Scientist: The target is CysQ, a 3'(2'),5'-bisphosphate nucleotidase from Acuticoccus, or possibly one domain of it: MAADDVARDTALLVEAVRTAGTLARRFFDGDVKSWMKDDASPVSEADIAVDQRLSEILRAARPGYGWLSEELGFAGEGMRTFVVDPIDGTRAFLRKERAWSVVAAVVERGRPVAAAVFEPMRDACYTATVGTGAFRNGERLHVSMRTSLDGAQVALPGPLYRDGGFREAGVERCKWIPSLALRLARVGEGRIDGCVTKQGPHHWDLAAADLIVHEAGGTLTTLTGTVLRYDTDATSHGPAVAGPLGLVDALRRLAVAHESRAA

The starting nanobody is: EVQLVESGGGVVQPGGSLRLSCAASGFTLSNNFMYWYRQAAGIERELIARIGFEGRISYVDSVKGRFTISRDNSENTMYLQMNSLRAEDTGLYYCAKPDIYSIKPLGAIWGQGTLVTVSS

A model of the two together, with the target as the first chain:
């Protein structure tokens, strides 16, 4: 793959998520109509509008790329696909909480090659391009050097923390961050050590942040220890684990043990 | 084809020194995070050191001040200089890189290892 081509894709993603983020802020500052989808997840007119704006910018610039987004679904086929979450953390957005993000990635052969995660309320843009590193507003990111569970700062679901052996292992549960992409971005920054997801995140929740963690020197894996694929028809994923290579296996083993009891 | 080949292991006395090499092929070493791990018999692999973009280096506490990680971009090779060796440093030493496509443990590509034995 051509490095210059993918770098131009990252710059395009940044332009798109910042523009769409400005639009999202206008909705955030005003009244927003919302409703519940069949799967009990919330959606708002902001999600739809932001998704449409991202589609306009990105598909105009890359008419040959495929498209997958939470609110607009699948459109088109190509060697590369935009994978987009217009507002990650819709529940927080609707509650007027500040921790939500606009998320876009380019996926090639099932793996992310360019990524942007924009947090408008903090003017923080996380980026990654395969082989070049991960950045927050131009500052290079590195995952932590944590190797042990005891004292590790980990973002994970409360029930898993209490019932999955994490508390007993000495893990310290981070304050809740509604946006999954931002939780993973914090891992990439080294501000928290790891993240364990619950069952159910989709391609658009994970693809961009996956690359950010990878390019910061870490990994995001399934419970079997392999990377996630973002080109399958089924877009939802089981639990996943992210962190520095020295910590991920320990987190994974706890999550696997819990999953076995729940089955 | 991405490959990592470790060399430089051997038998040394306590207090001695060794320099390990990790020769990389199929990718540019300086554009990647690279790690050194070690594994003593019967225990899990242990992280030793990491070198990242722009030469940012980190060590675990047990080796700080005794081990030095470096790389030579012209030879596409990473090194681990090990000084003041102790018996507990005995083990199989691996280099590793995270890989976006890897199905191997930790989502990384691993070398086959080079054995270091510290004994009197």
């Amino acid at each position: 793959m051509a490095a210059d081509d993918v770098a131009r894709d990252t710059a395009l993603l940044v332009e798109a998520v910042r523009t769409a983020g400005t639009l999202a802020r206008r909705f955030f500052d005003g009244d927003v109509k919302s409703w519940m989808k069949d799967d009990a997840s919330p959606v708002s007119e902001a999600d739809i509008a932001v998704d449409q704006r991202l589609s306009e910018i990105l598909r105009a610039a890359r008419p040959g790329y495929g498209w997958l987004s939470e609110e607009l679904g699948f459109a088109g086929e190509g060697m590369r696909t935009f994978v987009v979450d217009p507002i990650d953390g819709t529940r927080a957005f609707l509650r007027k909480e500040r921790a939500w993000s606009v998320v876009a990635a380019v996926v090639e052969r099932g793996r992310p090659v360019a990524a942007a995660v924009f947090e408008p309320m903090r003017d923080a843009c996380y980026t990654a391009t395969v082989g070049t590193g991960a950045f927050r507003n131009g500052e290079r990111l590195h995952v932590s050097m944590r190797t042990s569970l005891d004292g590790a700062q980990v973002a994970l679901p409360g029930p898993l923390y209490r019932d999955g052996g994490f508390r007993e292992a000495g893990v310290e549960r981070c304050k809740w961050i509604p946006s999954l992409a931002l939780r993973l971005a914090r891992v990439g920054e080294g501000r928290i050590d790891g993240c364990v997801t619950k069952q159910g995140p989709h391609h658009w929740d994970l693809a961009a942040a996956d690359l950010i963690v990878h390019e910061a020197g870490g990994t995001l894996t399934t419970l079997t220890g392999t990377v996630l694929r973002y080109d399958t028809d089924a877009t939802s994923h089981g639990p996943a684990v992210a962190g520095p290579l020295g910590l991920v296996d320990a987190l994974r083993r706890l999550a696997v043990a819990h999953e076995s009891r729940a089955a | 084809e991405v490959q990592l080949v470790e060399s430089g292991g051997g038998v040394v006395q306590p207090g001695g020194s060794l320099r390990l090499s990790c020769a990389a092929s199929g990718f540019t070493l300086s554009n990647n995070f690279m790690y050194w791990y070690r594994q003593a018999a019967g225990i899990e692999r242990e992280l030793i050191a990491r070198i990242g973009f722009e030469g940012r280096i980190s060590y675990v506490d047990s080796v700080k001040g005794r081990f030095t990680i470096s790389r030579d971009n012209s030879e596409n090779t990473m090194y681990l200089q090990m000084n003041s060796l102790r018996a507990e440093d005995t083990g199989l030493y691996y280099c590793a890189k995270p890989d976006i496509y890897s199905i191997k443990p930790l989502g990384a590509i691993w070398g086959q290892g080079t054995l270091v034995t510290v004994s009197s």

How does it sit?

Colleague: Every structure and shift in binding here is a prediction, not a measurement. Numbering is sequential along each chain, not an antibody scheme.

In CDR1, Phe33 rests against target His142, Ala216 and Gly217, and Tyr35 hydrogen-bonds to that glycine's backbone. CDR2 covers target Arg140, His142 and Met145, while CDR3 reaches target Arg111, His214 and Leu245. Framework Glu44 forms a salt bridge with target Arg253. This design is our first reference.

Scientist: Does Pro98→Ile + Ile100→Phe + Ala108→Leu make it stick better? Ile100 contacts target Arg111 and His214, while the other two graze target Leu245.

Colleague: No, predicted binding is worse, so the reference stays. No reliable pose emerges. All three side chains grow, so crowding is plausible, but none can be singled out.

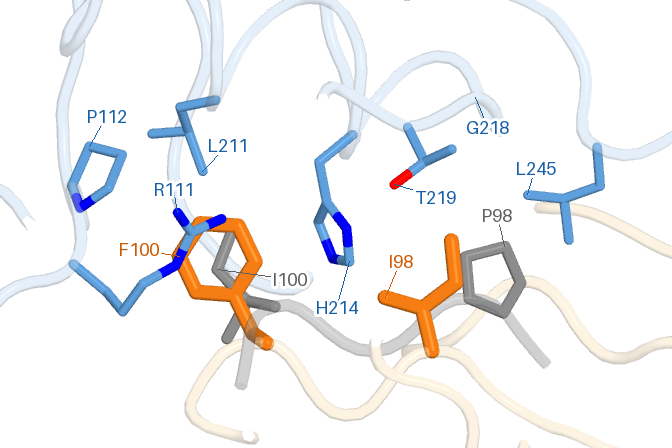
Ile100→Phe and Pro98→Ile near target Arg111, His214 and Leu245, with old side chains gray, new ones orange and target residues blue. Dashes in these pictures mark polar contacts in a single prediction; the text counts only contacts that most of the models share.

Scientist: Does Asn31→Arg + Phe33→His improve binding? Asn31 brushes target Gly131, and Phe33 lies against target His142, Ala216 and Gly217.

Colleague: No, it is predicted to be far worse, with no dependable placement. The smaller, more polar histidine may weaken packing, though the arginine could also be responsible.

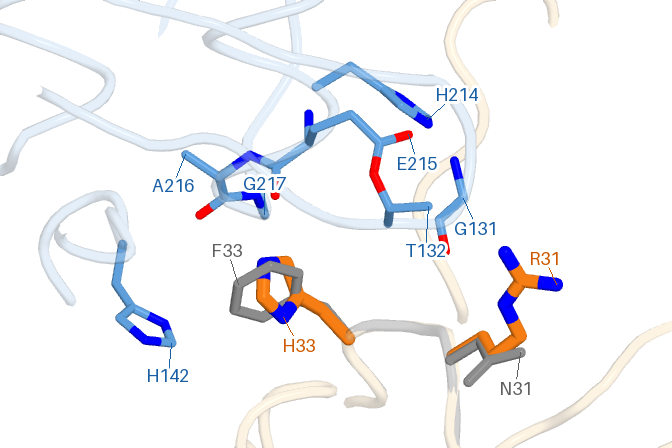
Phe33→His and Asn31→Arg, laid onto the reference pose, near target Gly131, His142 and Ala216.

Scientist: What's the verdict on Phe33→Tyr + Phe53→Trp? Phe33 has those same contacts, and Phe53 leans on target Thr132, Gly133 and Arg140.

Colleague: Favorable: stronger predicted binding, making this the reference. Tyr33 hydrogen-bonds to target His142 and the backbones of Leu141 and Ala216, while Trp53 keeps the old ring's partners. Binder Tyr37 loses its bond to target Gly246. The added hydroxyl probably helps by reaching backbone polar groups, although the pair leaves credit uncertain.

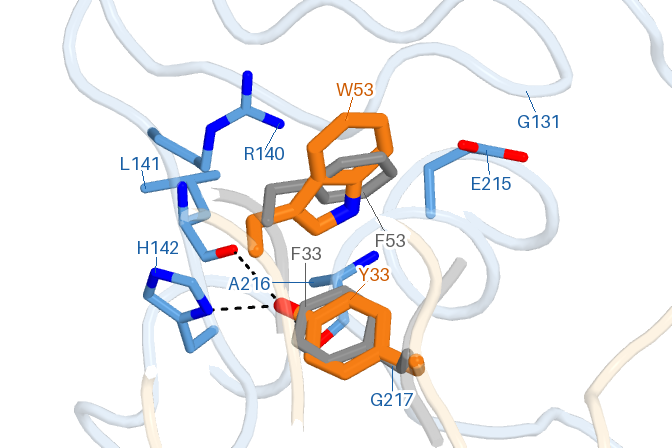
Phe33→Tyr and Phe53→Trp beside target Arg140, Leu141, His142 and Ala216.

Scientist: Is Ile103→Val + Gly107→Ala an upgrade? The old residues only skim target Thr226 and Val227, respectively.

Colleague: No, a predicted downgrade. Ala107 gains a backbone hydrogen bond with target Gly225, and binder Tyr37 regains its bond, but binder Ile100 and Tyr101 lose packing against target Val130 and Arg109. CDR3 may shift at a net cost.

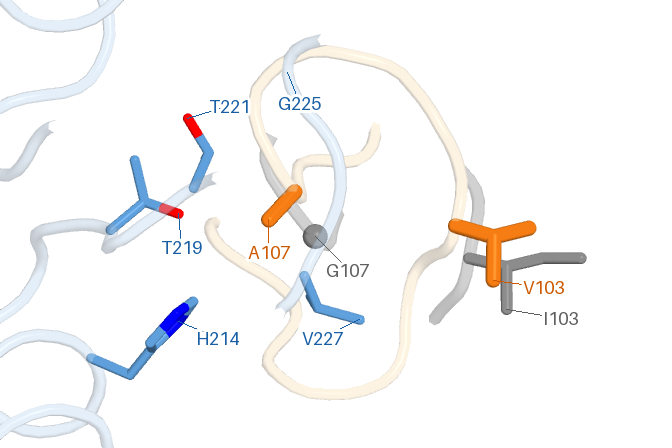
Gly107→Ala and Ile103→Val near target Gly225 and Val227.

Scientist: Would you expect Tyr33→His to help engagement? The tyrosine bonds to target Leu141, His142 and Ala216.

Colleague: No, it is expected to hinder it. His33 keeps the bond to target Ala216 and contact with Gly217, but loses the other two bonds. The shorter side chain apparently cannot span this site.

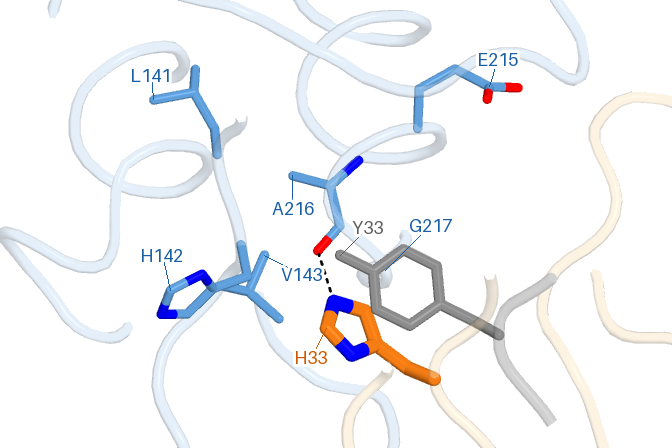
Tyr33→His among target Leu141, His142, Ala216 and Gly217.

Scientist: I only have budget for improvements. Does Ile100→Leu + Ser102→Val qualify? Ile100 nestles among target Arg111, Pro112, Val130 and His214, and Ser102 grazes target Val227.

Colleague: It doesn't; predicted binding falls sharply, leaving no trustworthy pose. Leucine is isoleucine's size but branches differently, so shape may matter here. Alternatively, valine may disturb the loop.

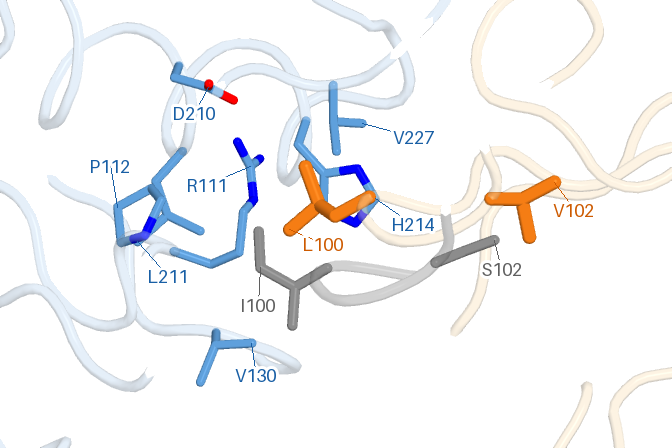
Ile100→Leu and Ser102→Val near target Arg111, Val130, His214 and Val227.

Scientist: In your view, does Tyr33→Ser make it stick better? It replaces the ring lying on target Ala216 and Gly217.

Colleague: No, computed binding is far worse, and the placement is uncertain. Serine offers a hydroxyl too, but presumably lacks the reach and packing surface that the ring supplies.

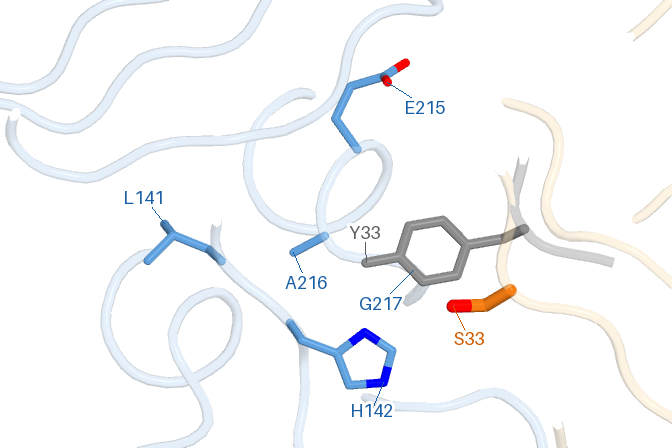
Tyr33→Ser beside target Leu141, His142, Ala216 and Gly217.

Scientist: Does Trp53→Phe + Tyr101→Lys + Leu106→Gly improve binding? Trp53 covers target Thr132, Gly133 and Arg140. Tyr101 meets target Arg109 and Arg111, and Leu106 touches target Leu245 while its backbone bonds to Thr219 and Gly225.

Colleague: No, the prediction is far worse, without a convincing pose. Lysine brings positive charge toward two arginines, and glycine removes a hydrophobic contact. Either could hurt, but the three effects cannot be separated.

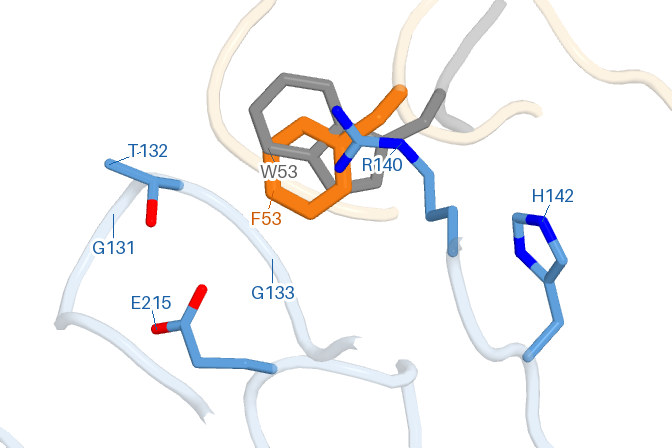
Trp53→Phe near target Thr132, Gly133 and Arg140.

Scientist: What's the verdict on Glu54→Gln + Arg56→Lys + Pro98→Asp? Arg56 hydrogen-bonds to target His142, while Glu54 and Pro98 lightly touch target Arg140 and His214, respectively.

Colleague: Unfavorable: much weaker predicted binding. With no reliable structure, I can only suggest that lysine replaces arginine's bonding poorly, or that aspartate costs the loop rigidity and buries a charge.

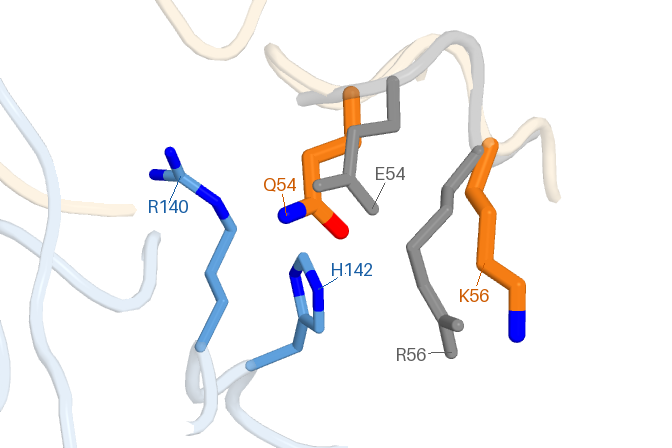
Arg56→Lys and Glu54→Gln, laid onto the reference pose, beside target Arg140 and His142.

Scientist: Is Tyr35→Asn + Pro98→Tyr an upgrade? Tyr35 bonds to target Gly217 and rests on Leu245, and Pro98 just reaches target His214.

Colleague: No, a large predicted downgrade, with no settled pose. Asparagine is probably too short to keep those contacts, and tyrosine may not fit in proline's place.

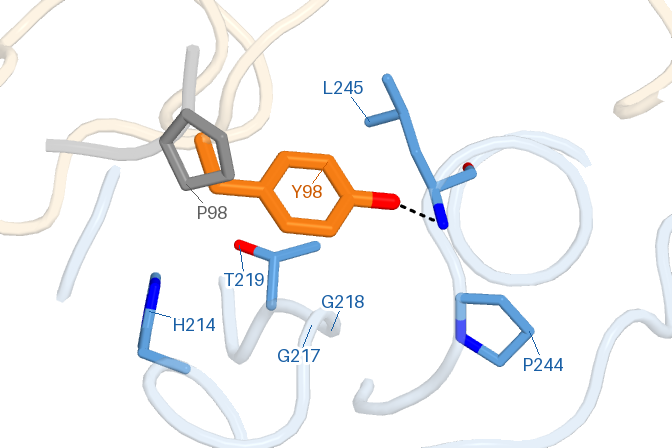
Pro98→Tyr near target His214, Gly218 and Leu245.

Scientist: Would you expect Glu54→Tyr + Ile100→Pro + Ser102→Glu to help? Ile100's backbone bonds to target Arg111 and His214, while the others skim target Arg140 and Val227.

Colleague: No, it is expected to hinder engagement severely. The new contacts are uncertain, but proline has no backbone NH to donate and restricts loop shape, which could disrupt that bonding. The other substitutions may contribute.

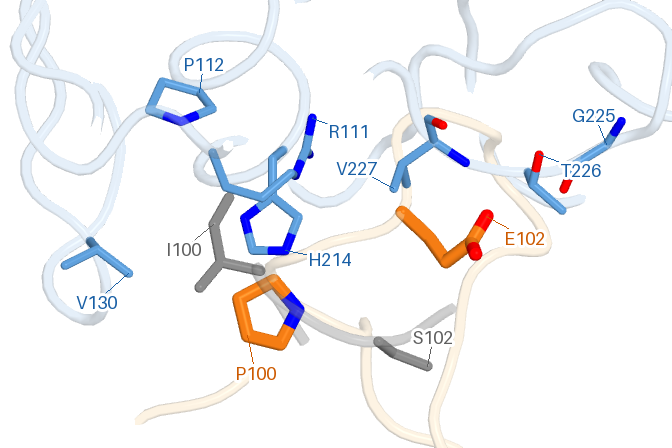
Ile100→Pro and Ser102→Glu, laid onto the reference pose, near target Arg111, His214 and Val227.

Scientist: Does Leu29→Phe + Trp53→Phe + Lys104→Glu qualify for my budget? Only Trp53 has steady contacts, with target Thr132, Gly133 and Arg140.

Colleague: It qualifies; predicted binding goes up, and this becomes the reference. Phe53 lies against target Arg140 and His142, Glu104 grazes target Gly225, and Phe29 makes no lasting contact. Binder Tyr101 gains a hydrogen bond to target Glu108. Credit is unclear, but Phe53 is evidently tolerable, which casts suspicion on its earlier companions, Lys101 and Gly106.

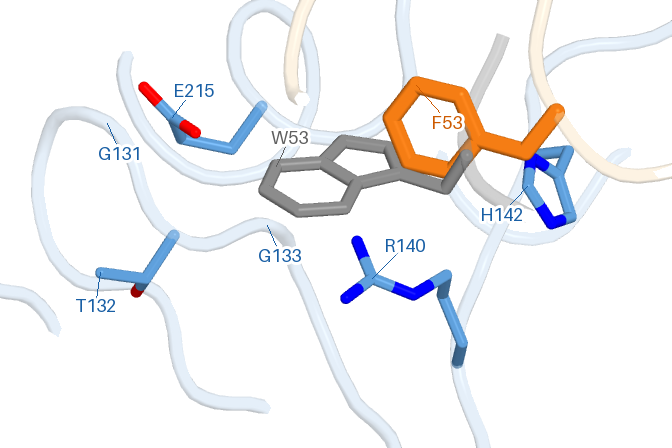
Trp53→Phe beside target Thr132, Arg140 and His142.

Scientist: Does Gly107→Ala alone make this reference stick better? The glycine lightly touches target Thr219, Gly225 and Val227.

Colleague: No, modelled binding is far worse, and no clear pose results. The loop may need glycine's backbone freedom, or have little room for a methyl group.

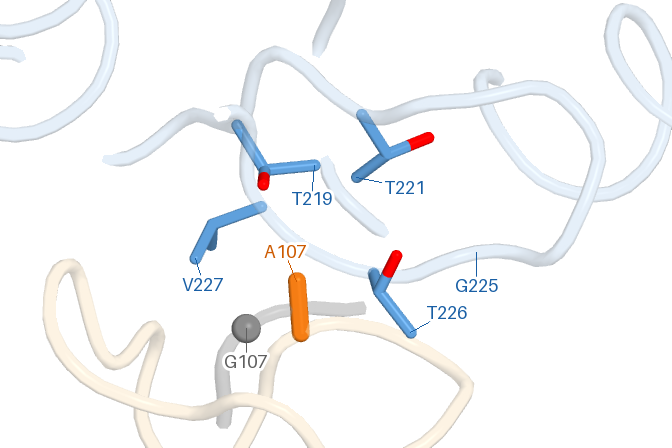
Gly107→Ala near target Thr219, Gly225 and Val227.

Scientist: Does Arg56→Lys + Gly107→Ala improve binding? Arg56 bonds to target His142 and lies along Met145, and Gly107 has those same light contacts.

Colleague: No, it is predicted to be far worse. Lys56 still touches target His142 but loses the bond and the Met145 contact. Ala107 bonds to target Gly225 through its backbone, while binder Tyr101 loses its bond to target Glu108. Alanine alone is already costly, so lysine's share is unclear.

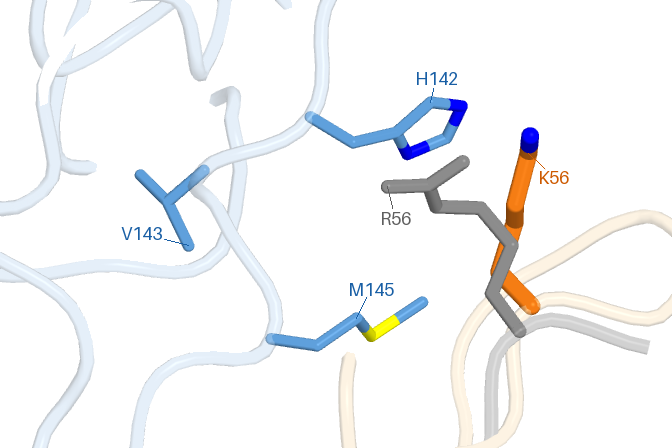
Arg56→Lys beside target His142, Val143 and Met145.

Scientist: What's the verdict on Arg50→Leu? The arginine hydrogen-bonds to the backbone of target Ser144 and rests against Met145.

Colleague: Favorable: much stronger predicted binding, so it becomes the reference. Leu50 keeps the contact with target Met145. Binder Asn31 gains a bond to target Arg140, and binder Tyr33 trades its bonds to target His142 and Ala216 for packing and a backbone bond at Val143. Leucine probably suits the nonpolar methionine, avoids the cost of burying a charge and lets its neighbors settle.

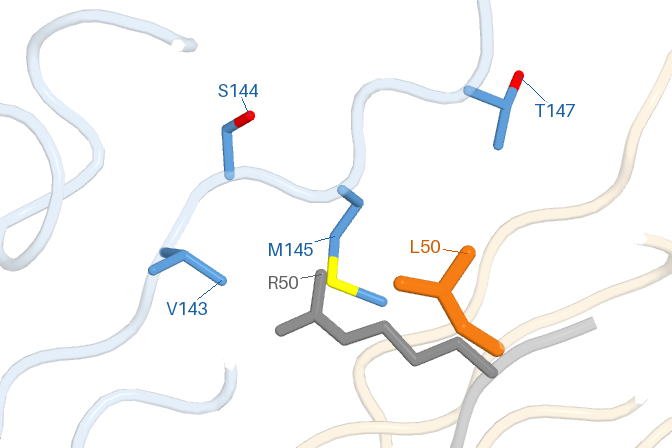
Arg50→Leu near target Val143, Ser144, Met145 and Thr147.

Scientist: Which design is best overall?

Colleague: That one, with a confidently modelled interface and far better predicted binding than the start. It carries Leu29→Phe + Phe33→Tyr + Arg50→Leu + Lys104→Glu, with position 53 back to phenylalanine: EVQLVESGGGVVQPGGSLRLSCAASGFTFSNNYMYWYRQAAGIERELIALIGFEGRISYVDSVKGRFTISRDNSENTMYLQMNSLRAEDTGLYYCAKPDIYSIEPLGAIWGQGTLVTVSS

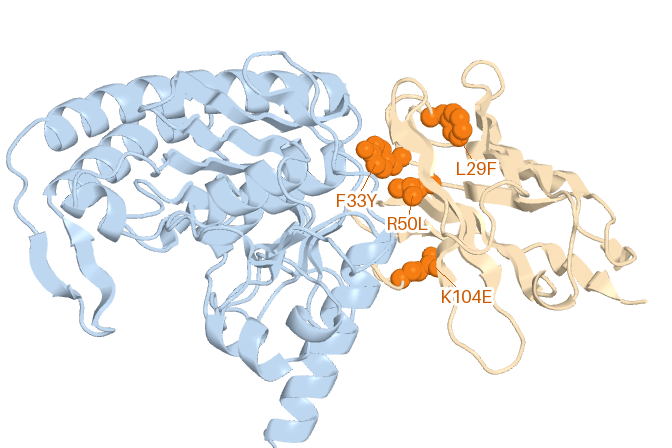
The whole final complex, with the target pale blue, the binder pale orange and side chains that differ from the start as orange spheres.

Scientist: What does this target want from a binder?

Colleague: The predictions favor nonpolar packing combined with hydrogen bonds to the target's backbone. Single substitutions give the clearest preferences: tyrosine over histidine or serine at binder position 33, leucine over arginine at 50 beside target Met145, and glycine over alanine at 107.

Contacts and combined substitutions suggest the rest. Keep binder Tyr35 and Leu106 against target Leu245, an aromatic ring at 53 against target Arg140, and Arg56 on target His142. In CDR3, the predictions also favor compact Pro98, Ile100 between target Pro112, Val130 and His214, and Tyr101 along target Arg109 and Arg111. They argue against shortening the contact tyrosines, adding bulk or charge at 98, reshaping 100, or pointing positive charge at those two arginines.